# Fitting an antibody to a polar helix and an acidic patch

How does an antibody hold a surface where charged, polar and greasy groups lie side by side? Burying a charge or an amide costs its bonds to water, so the binder has to supply replacements while fitting closely around the hydrocarbon next door. That was the problem posed by a largely helical site on an FCD domain-containing protein from Actinomycetes. Every structure and binding effect here was inferred by computation, and none was measured.

The target sequence: MGWADHYRRRDALDAVLSDARRDPSAPLIVDPDVFGSLHELLLALDHRWQNKLTARMESARLDGHMDEDRVTAELAAEEPVLRAVLDAHLSLGSYRTVGMTP

The starting antibody Fv: VH: QVQLVQSGAEVKKPGASVKVSCKASGYTFTISFMNWVRQAPGQGLEWIGWILFNNGATKYNEKFKGRVTMTRDTSISTAYMELSRLRSDDTAVYYCATLFLSGANGKDYWGQGTLVTVSS VL: DIQMTQSPSSLSASVGDRVTITCKASQNIKDYLAWFQQKPGKAPKALIYSASNLQSGVPSRFSGSGSGTDFTLTISSLQPEDFATYYCQQKLNGVRTFGQGTKLEIK

The two are predicted to dock like this:
């Protein structure tokens, strides 16, 4: 993947998250010039979450306070739209449960 | 959805080693972190250690230091736990567990468990 | 090494009862404490992290409190599905230690 494709994908993910702020559960707008499918878009969003989580877990490890629950909750508070989009769309079908909401 | 699938049951003699695998799958997600926990028959939970997938960093329970090695293969989303110089009191169900998608939503994922039986 | 001691080891209670399970750490662990539920033949399930934070999807009748060395899990109104074994786990300095467990049985 070239550098131009990298930046285009990053900008497209940022745009998806900006658009989703009003309703994270609404259908996502998939730019056909950047992503081949909704599934590919969701994988890219999940990879962004996992990269951020991994970096924070490493930082927590170096600080001597590796607690995965705490690190994950902190990231969710800092990236609430990303987490909400992933929760709504990754749970589509077999994962989504109405009983999981408070 | 994330599923953690562990390797099958093992029967071992004292002094041998066992290597248990734990593969994460579901929508091609990458895992970042894996715990290993065991439970002897009729007993409570005992933490063995954890591994970070990004660089392979580990933390082990002192009880197992020198006998346990945790590794991972990021290309197939699989973690491994190897326990050497097995004794009869290592007989237990061994679990892998991660907080893969369960941060703010609170869902932890556990493998189905791998029974390791150590007998002469 | 940090040791975790749960009380009681077992408990009998009726549906609708308020149940309290305690966990004592051998040294100050701040709020680095989690609670787990395990039913027979099943893997454990996380309930509480950081002493008092409810994991998503866990019913609000569960609550956790405490800091330092003394911690409490409370079930405000016991339901049939709550009969299980409960474990606390300390997470200070990246090390994990489970308590010995509390078996909650139907009276």
């Amino acid at each position: 993947m070239g550098w131009a494709d990298h930046y285009r994908r990053r900008d497209a993910l940022d745009a998806v998250l900006s658009d989703a702020r009003r309703d994270p559960s609404a259908p996502l707008i998939v730019d056909p010039d950047v992503f081949g499918s909704l599934h590919e878009l969701l994988l890219a969003l999940d990879h962004r979450w996992q990269n951020k989580l991994t970096a924070r877990m490493e930082s927590a490890r170096l600080d001597g306070h590796m607690d995965e629950d705490r690190v994950t909750a902190e990231l969710a508070a800092e990236e609430p739209v990303l987490r909400a989009v992933l929760d709504a769309h990754l749970s589509l079908g077999s994962y989504r449960t109405v009983g999981m909401t408070p | 959805q994330v599923q953690l699938v562990q390797s099958g049951a093992e029967v071992k003699k004292p002094g041998a080693s066992v290597k248990v695998s734990c593969k994460a799958s579901g929508y091609t997600f990458t895992i970042s972190f894996m715990n290993w926990v065991r439970q002897a028959p009729g007993q409570g939970l005992e933490w063995i250690g954890w591994i970070l997938f990004n660089n392979g960093a580990t933390k082990y329970n002192e009880k197992f230091k020198g006998r346990v090695t945790m590794t991972r293969d990021t290309s197939i989303s699989t973690a491994y736990m190897e326990l050497s110089r097995l004794r009869s009191d290592d007989t237990a169900v061994y679990y892998c567990a991660t907080l893969f998608l369960s941060g703010a939503n609170g869902k932890d994922y556990w493998g189905q468990g791998t029974l390791v039986t150590v007998s002469s | 090494d940090i040791q975790m001691t749960q009380s009681p080891s077992s408990l009998s209670a009726s549906v609708g009862d308020r149940v309290t399970i305690t966990c004592k750490a051998s040294q100050n662990i701040k709020d680095y404490l989690a609670w787990f539920q395990q039913k027979p033949g099943k893997a454990p399930k996380a309930l509480i992290y950081s002493a008092s934070n409810l994991q998503s999807g866990v019913p609000s009748r569960f609550s956790g409190s405490g800091s330092g060395t003394d911690f409490t899990l409370t079930i405000s109104s016991l339901q049939p599905e709550d009969f299980a074994t409960y474990y606390c786990q300390q997470k200070l300095n990246g090390v994990r230690t489970f308590g010995q467990g509390t078996k909650l049985e139907i009276k």

Numbering runs sequentially along each chain. I'll mark antibody residues as heavy or light, so any residue without that label is the target's. At each step, a script made substitutions in the best design so far, the parent, and the result was compared with that parent.

## The heavy loops along the helix from Gln50 to Arg61

Step 1, heavy T30R, came out ahead in the prediction. This CDR-H1 threonine had only grazed target Asp46, His47 and Gln50, whereas arginine lay against Gln50 and hydrogen-bonded to Asn51. Nearby, heavy Ser32 gained hydrogen bonds to Gln50 and Thr54. The longer side chain probably brought its donors within reach of the helix, and this variant became the parent.

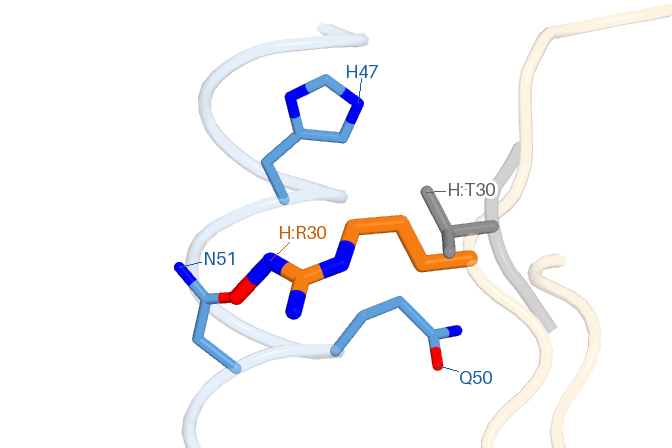
Heavy T30R, with the old side chain in gray, the new one in orange, and target His47, Gln50 and Asn51 in blue. Throughout, dashed lines are the polar contacts of just the one model drawn; the text follows the consensus of the predictions, so the two can differ.

In step 2, heavy F100Y left predicted binding about the same. The CDR-H3 phenylalanine had touched Leu53, Met57, Glu68 and Thr72, with a backbone hydrogen bond to Gln50. Tyrosine kept no lasting contact, so the contacts don't explain the tie. As after every tie or loss, the parent stayed.

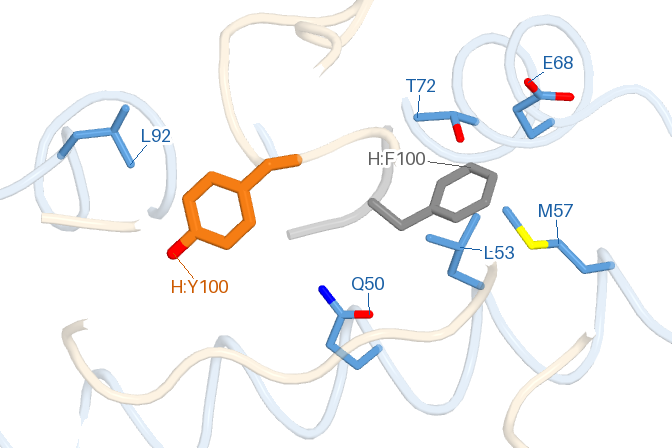
Heavy F100Y beside target Gln50, Leu53, Met57, Glu68 and Thr72.

Heavy A57F, step 3, made no real difference to the modelled interaction. Alanine and phenylalanine both rested against Arg61 from CDR-H2, which suggests the ring added little to what a methyl group supplied.

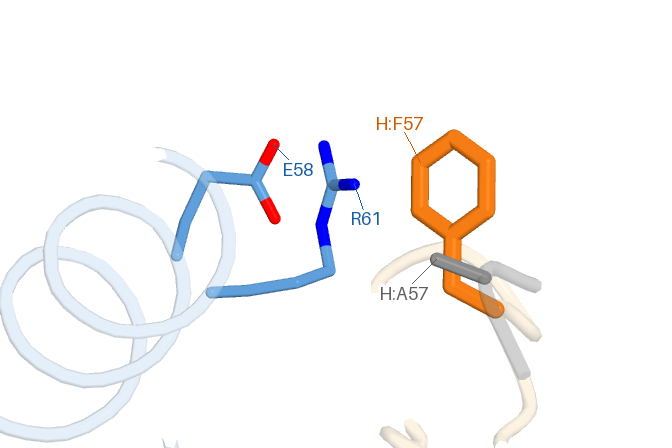
Heavy A57F with target Glu58 and Arg61.

Step 4 was heavy S32Q, and predicted binding was greatly improved. Serine in CDR-H1 already hydrogen-bonded to Gln50 and Thr54. Glutamine kept those partners, added a bond to the Gln50 backbone, and fitted against Leu53 and Thr54, although heavy Phe33 lost touch with Met57. Its extra length plausibly let it pack and hydrogen-bond at once. This substitution was carried forward.

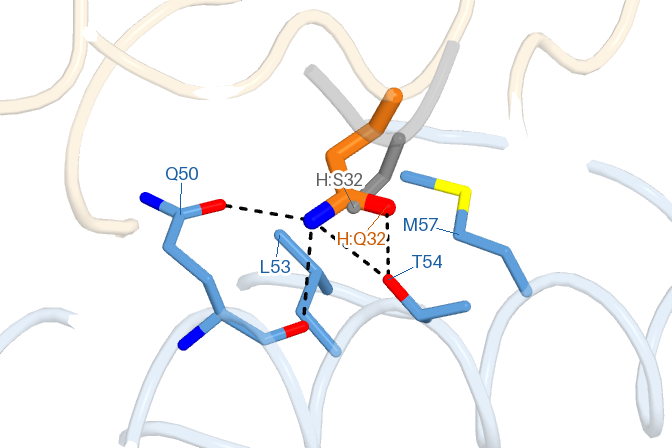
Heavy S32Q with target Gln50, Leu53, Thr54 and Met57.

## Around Arg70, the rim and CDR-H1

With light S50W in step 5, the design fell far behind in the prediction. The CDR-L2 serine had hydrogen-bonded to Arg70. The variant could not be placed reliably on the target, so its contacts are unknown, but a bulky indole may not have fitted where a small hydroxyl did.

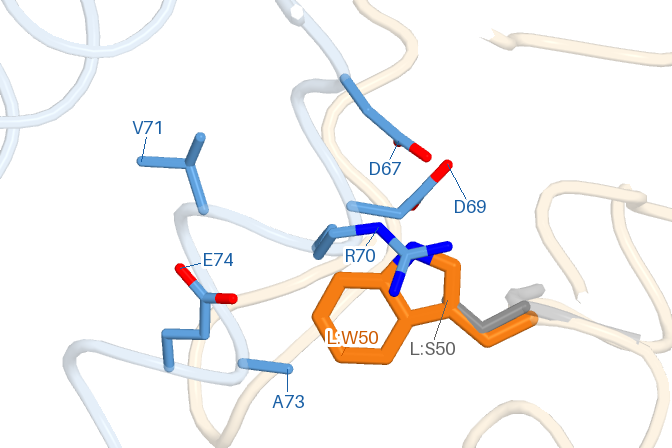
Light S50W laid onto the parent's pose, near target Asp67, Asp69, Arg70 and Ala73.

Step 6, heavy S102E/N105R, left predicted binding essentially unchanged. Both original CDR-H3 residues skimmed Asp87, and the serine also brushed Arg83. Afterwards glutamate scarcely reached Asp87 and arginine had no regular partner, so the new charges probably remained in water.

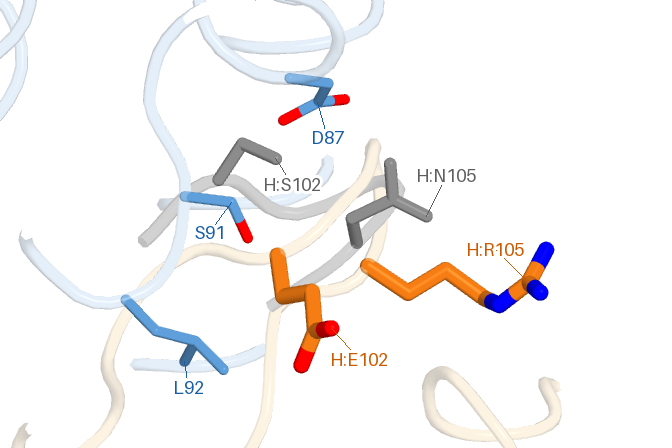
Heavy S102E/N105R, with the parent laid onto the new pose, near target Asp87, Ser91 and Leu92.

Heavy F29Y, in step 7, finished level in the prediction. Phenylalanine had leaned on Asp46 from CDR-H1, and tyrosine only brushed it, while heavy Phe33 regained Met57. The added hydroxyl apparently found nothing useful to do.

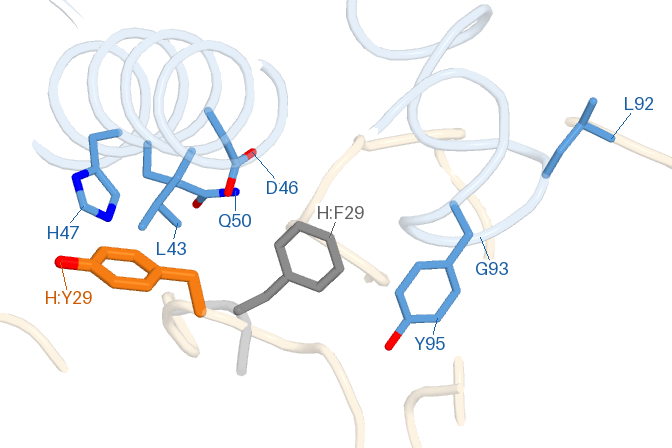
Heavy F29Y among target Leu43, Asp46, His47, Gln50 and Tyr95.

Step 8 was the reversal heavy R30T, and the modelled interaction got weaker. Arginine's packing against Gln50 and its hydrogen bond to Asn51 gave way to a faint touch on Gln50. Reach at this position seemed to matter even with heavy Gln32 in place.

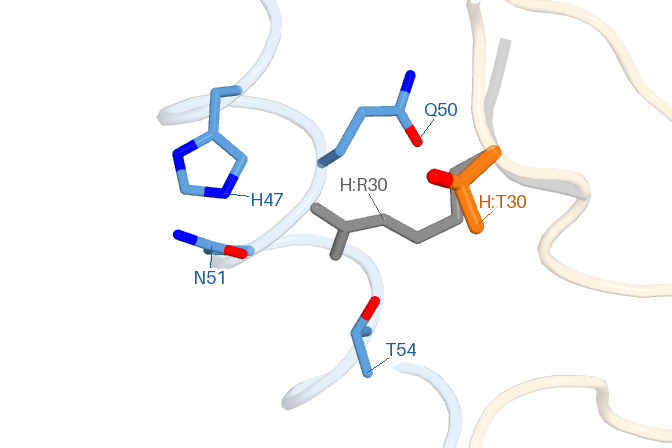
Heavy R30T with target His47, Gln50, Asn51 and Thr54.

In step 9, heavy S102P/light Y32A sharply reduced predicted binding. Heavy Ser102 had been at the fringe of Arg83 and Asp87, and light Tyr32, in CDR-L1, had lain against Arg70. No trustworthy model of the new complex emerged. Proline may have distorted CDR-H3, or alanine may have left Arg70 unsupported; we can't separate the two.

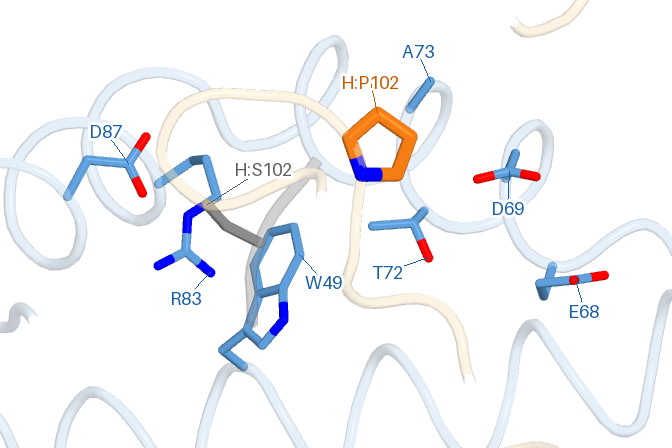
Heavy S102P laid onto the parent's pose, near target Thr72, Arg83 and Asp87.

## The methionines and the acidic patch

Step 10, heavy F33M/S102I, improved predicted binding and gave the next parent. Heavy Phe33 had contacted Met66 and Glu68, and methionine reached Met57 as well. The isoleucine made no persistent contact where serine had grazed the rim, and heavy Tyr27 gained packing against Arg96. A flexible thioether might settle well between the target's methionines, but neither substitution was tested alone.

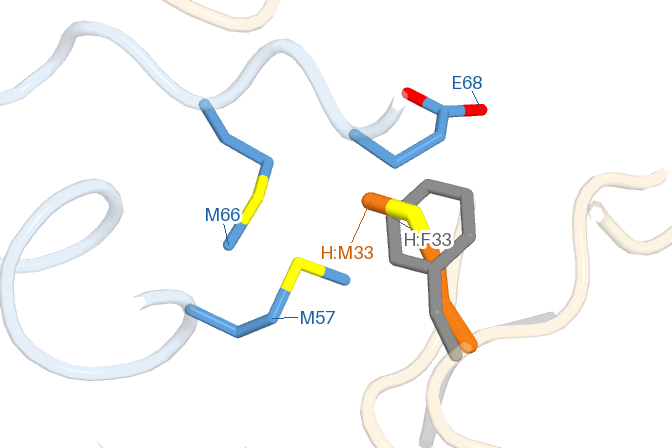
Heavy F33M with target Met57, Met66 and Glu68.

After light Y49F in step 11, the modelled interaction was about as strong as before. Either ring at this framework position sat against Asp69 and Ala73, so the hydroxyl looked dispensable.

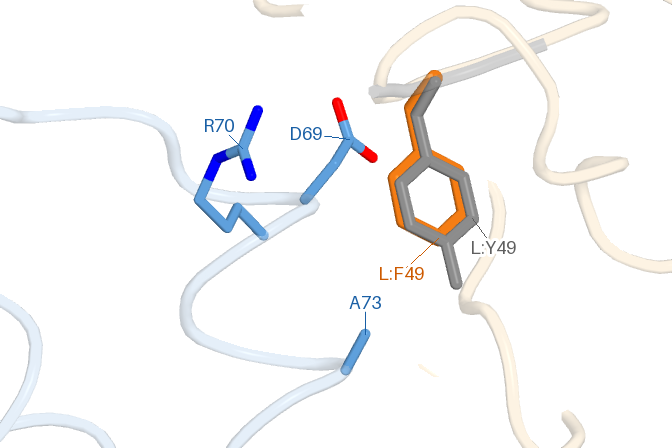
Light Y49F beside target Asp69, Arg70 and Ala73.

Heavy M33Y/G103R, step 12, came out far behind in the prediction. Tyrosine kept methionine's neighbours and hydrogen-bonded to Glu68, but heavy Asn35 lost its own bond to Glu68, and heavy Leu52 lost Met66. In CDR-H3, arginine only skirted the rim around Asp87, much as glycine had. The ring may have crowded its surroundings, or the loop may have needed glycine's flexibility. Notice that a new hydrogen bond did not guarantee a gain.

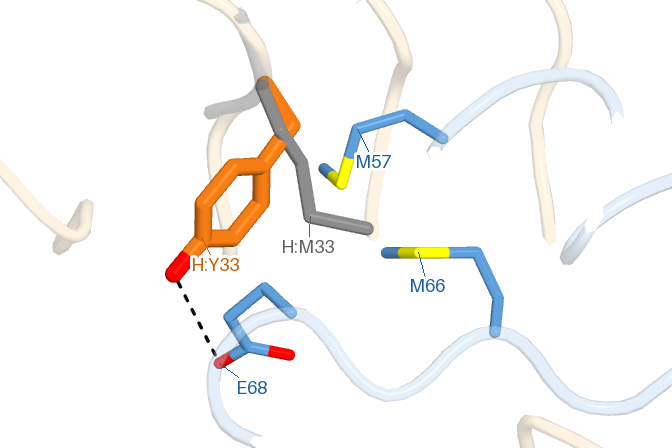
Heavy M33Y with target Met57, Met66 and Glu68.

Step 13 combined the reversals heavy R30T/M33F, and predicted binding was reduced. Threonine gave up arginine's hydrogen bonds to Asn51 and Thr54 and most of its contact with Gln50. Phenylalanine touched Met57, Met66 and Glu68 just as methionine had. Together with step 8, that makes the lost arginine a likely cause and leaves methionine's own value unsettled.

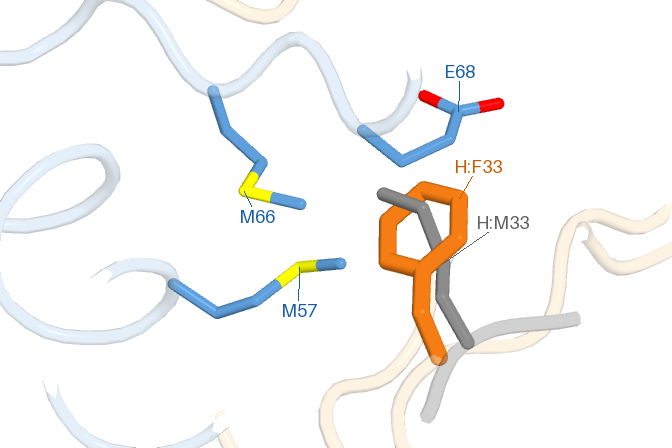
Heavy M33F with target Met57, Met66 and Glu68.

For heavy F29W/N35K, step 14, the prediction hardly moved. Heavy Phe29 by now rested on Tyr95, a contact that tryptophan did not keep. Lysine replaced asparagine's hydrogen bond to Glu68 with packing and a salt bridge. A gain may have cancelled a loss, or neither may have mattered much.

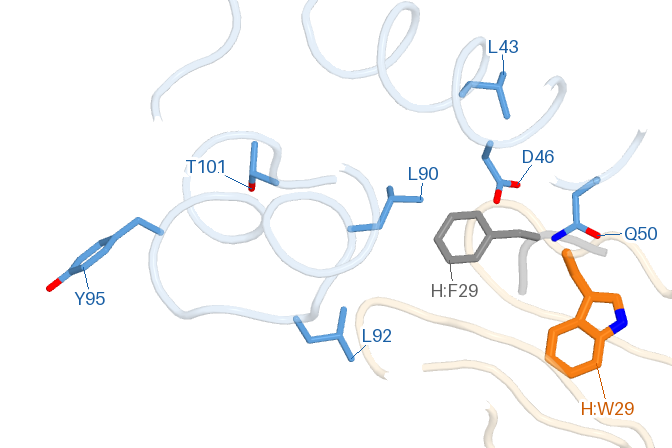
Heavy F29W among target Leu43, Asp46, Leu90, Leu92 and Tyr95.

Step 15, light K91R, also left predicted binding about where it was. The CDR-L3 lysine had formed salt bridges with Asp67, Glu68 and Asp69, and arginine retained those with Asp67 and Asp69. A positive charge facing this acidic run seemed to serve in either shape.

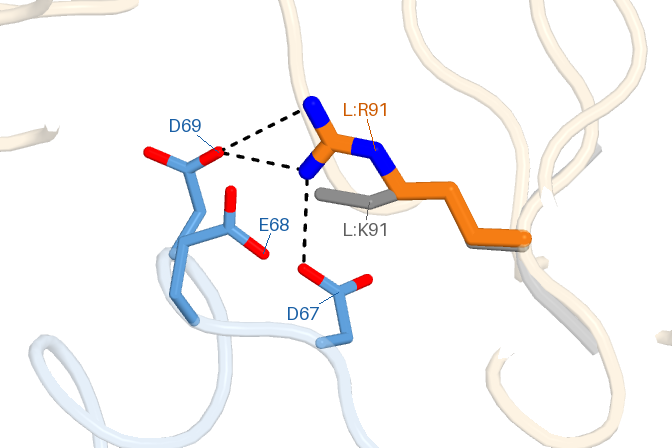
Light K91R facing target Asp67, Glu68 and Asp69.

## The polar helix and the edge near Tyr95

With heavy Q32N/L52N in step 16, the modelled interaction got much weaker. Heavy Asn32 still reached Leu53 and Thr54 but lost glutamine's hydrogen bonds to Gln50. In CDR-H2, leucine's packing against Arg61 and Met66 dwindled to glancing contacts with Glu58 and Met66. Glu68 also lost its links to heavy Asn35 and light Lys91. Both the shorter amide and the loss of a greasy side chain could have contributed.

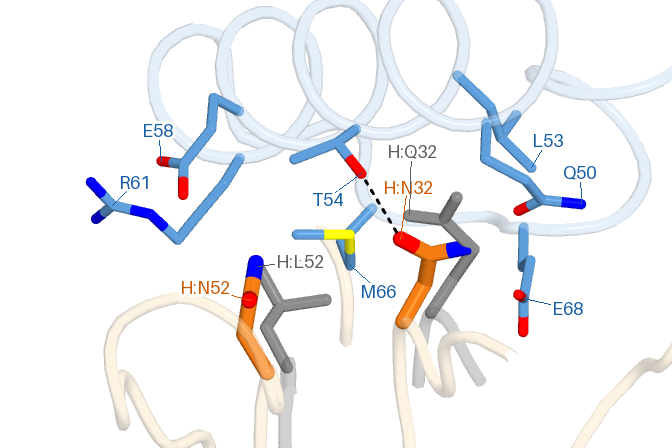
Heavy Q32N/L52N with target Gln50, Leu53, Thr54, Arg61 and Met66.

Heavy G26L, step 17, tied with the parent in the prediction. Glycine had just brushed Thr97, whereas leucine settled against Tyr95, and neighbouring heavy Tyr27 lost Arg96. This looked like an even trade at the edge of CDR-H1.

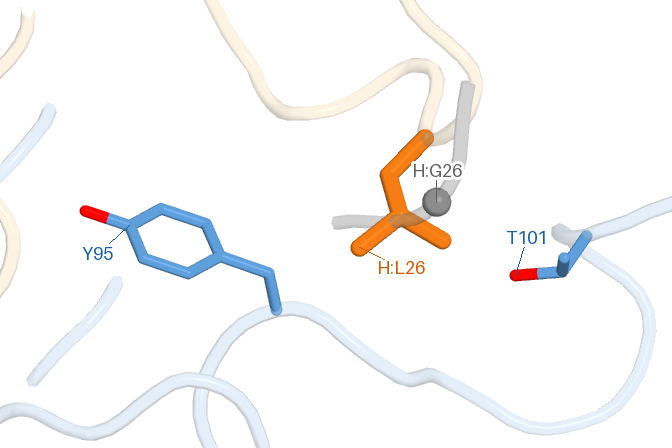
Heavy G26L, with the parent laid onto the new pose, near target Tyr95 and Thr101.

In step 18, heavy F100W left predicted binding effectively unchanged. In this parent the phenylalanine no longer held any stable contact, and tryptophan made none either, so the larger ring presumably had nothing to work with.

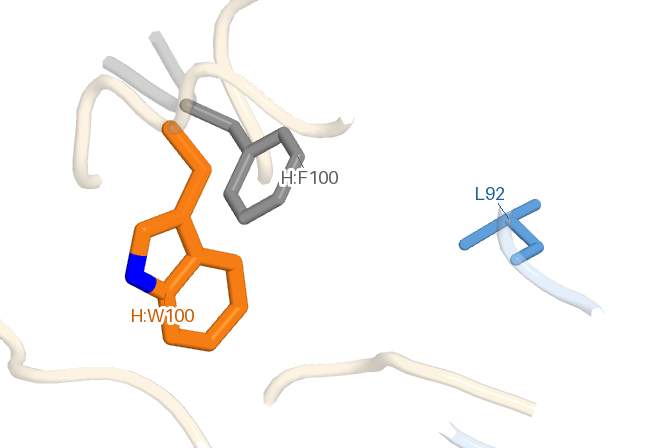
Heavy F100W near target Leu92.

## The whole interface

The best design was the one from step 10. It carried heavy T30R/S32Q/F33M/S102I with an unaltered light chain, and it came out far ahead of the start in the prediction, with a confidently modelled interface.

Its sequence: VH: QVQLVQSGAEVKKPGASVKVSCKASGYTFRIQMMNWVRQAPGQGLEWIGWILFNNGATKYNEKFKGRVTMTRDTSISTAYMELSRLRSDDTAVYYCATLFLIGANGKDYWGQGTLVTVSS VL: DIQMTQSPSSLSASVGDRVTITCKASQNIKDYLAWFQQKPGKAPKALIYSASNLQSGVPSRFSGSGSGTDFTLTISSLQPEDFATYYCQQKLNGVRTFGQGTKLEIK

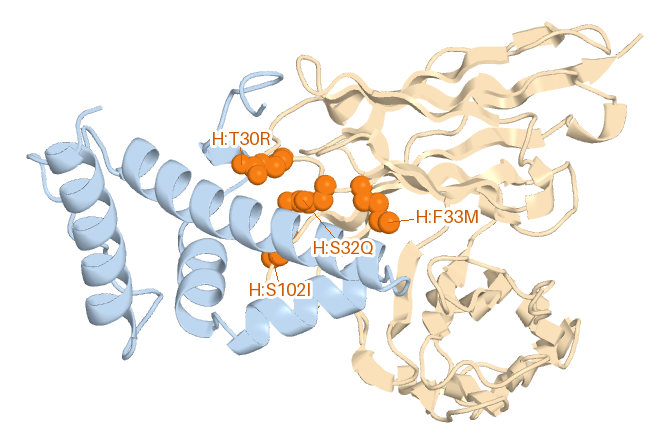
The whole final complex, with the target in pale blue, the binder in pale orange, and side chains that differ from the start as orange spheres.

So what did this target want? Along its polar helix, the predictions favored long hydrogen-bonding side chains: arginine at heavy 30 for Gln50 and Asn51, and above all glutamine at heavy 32 for Gln50, Leu53 and Thr54. Over Met57, Met66 and Arg61, the favored design placed largely nonpolar side chains, heavy Met33, Trp50 and Leu52, though their separate worth was not established. It met the acidic run from Asp67 to Asp69 with positive charges at light 91 and 96 and hydrogen bonds from heavy Asn35 and light Gln55. Light Asp31, Tyr32 and Ser50 surrounded the target's Arg70.

The predictions argued against shortening heavy Arg30 to threonine or replacing the small light Ser50 with tryptophan. They also disfavored heavy Q32N/L52N, heavy M33Y/G103R and heavy S102P/light Y32A, each judged only as a pair. Larger rings and extra charges around the rim brought no predicted gain. What the predictions favored was enough reach to engage the polar helix, with the contacts around Glu68 and Arg70 left intact.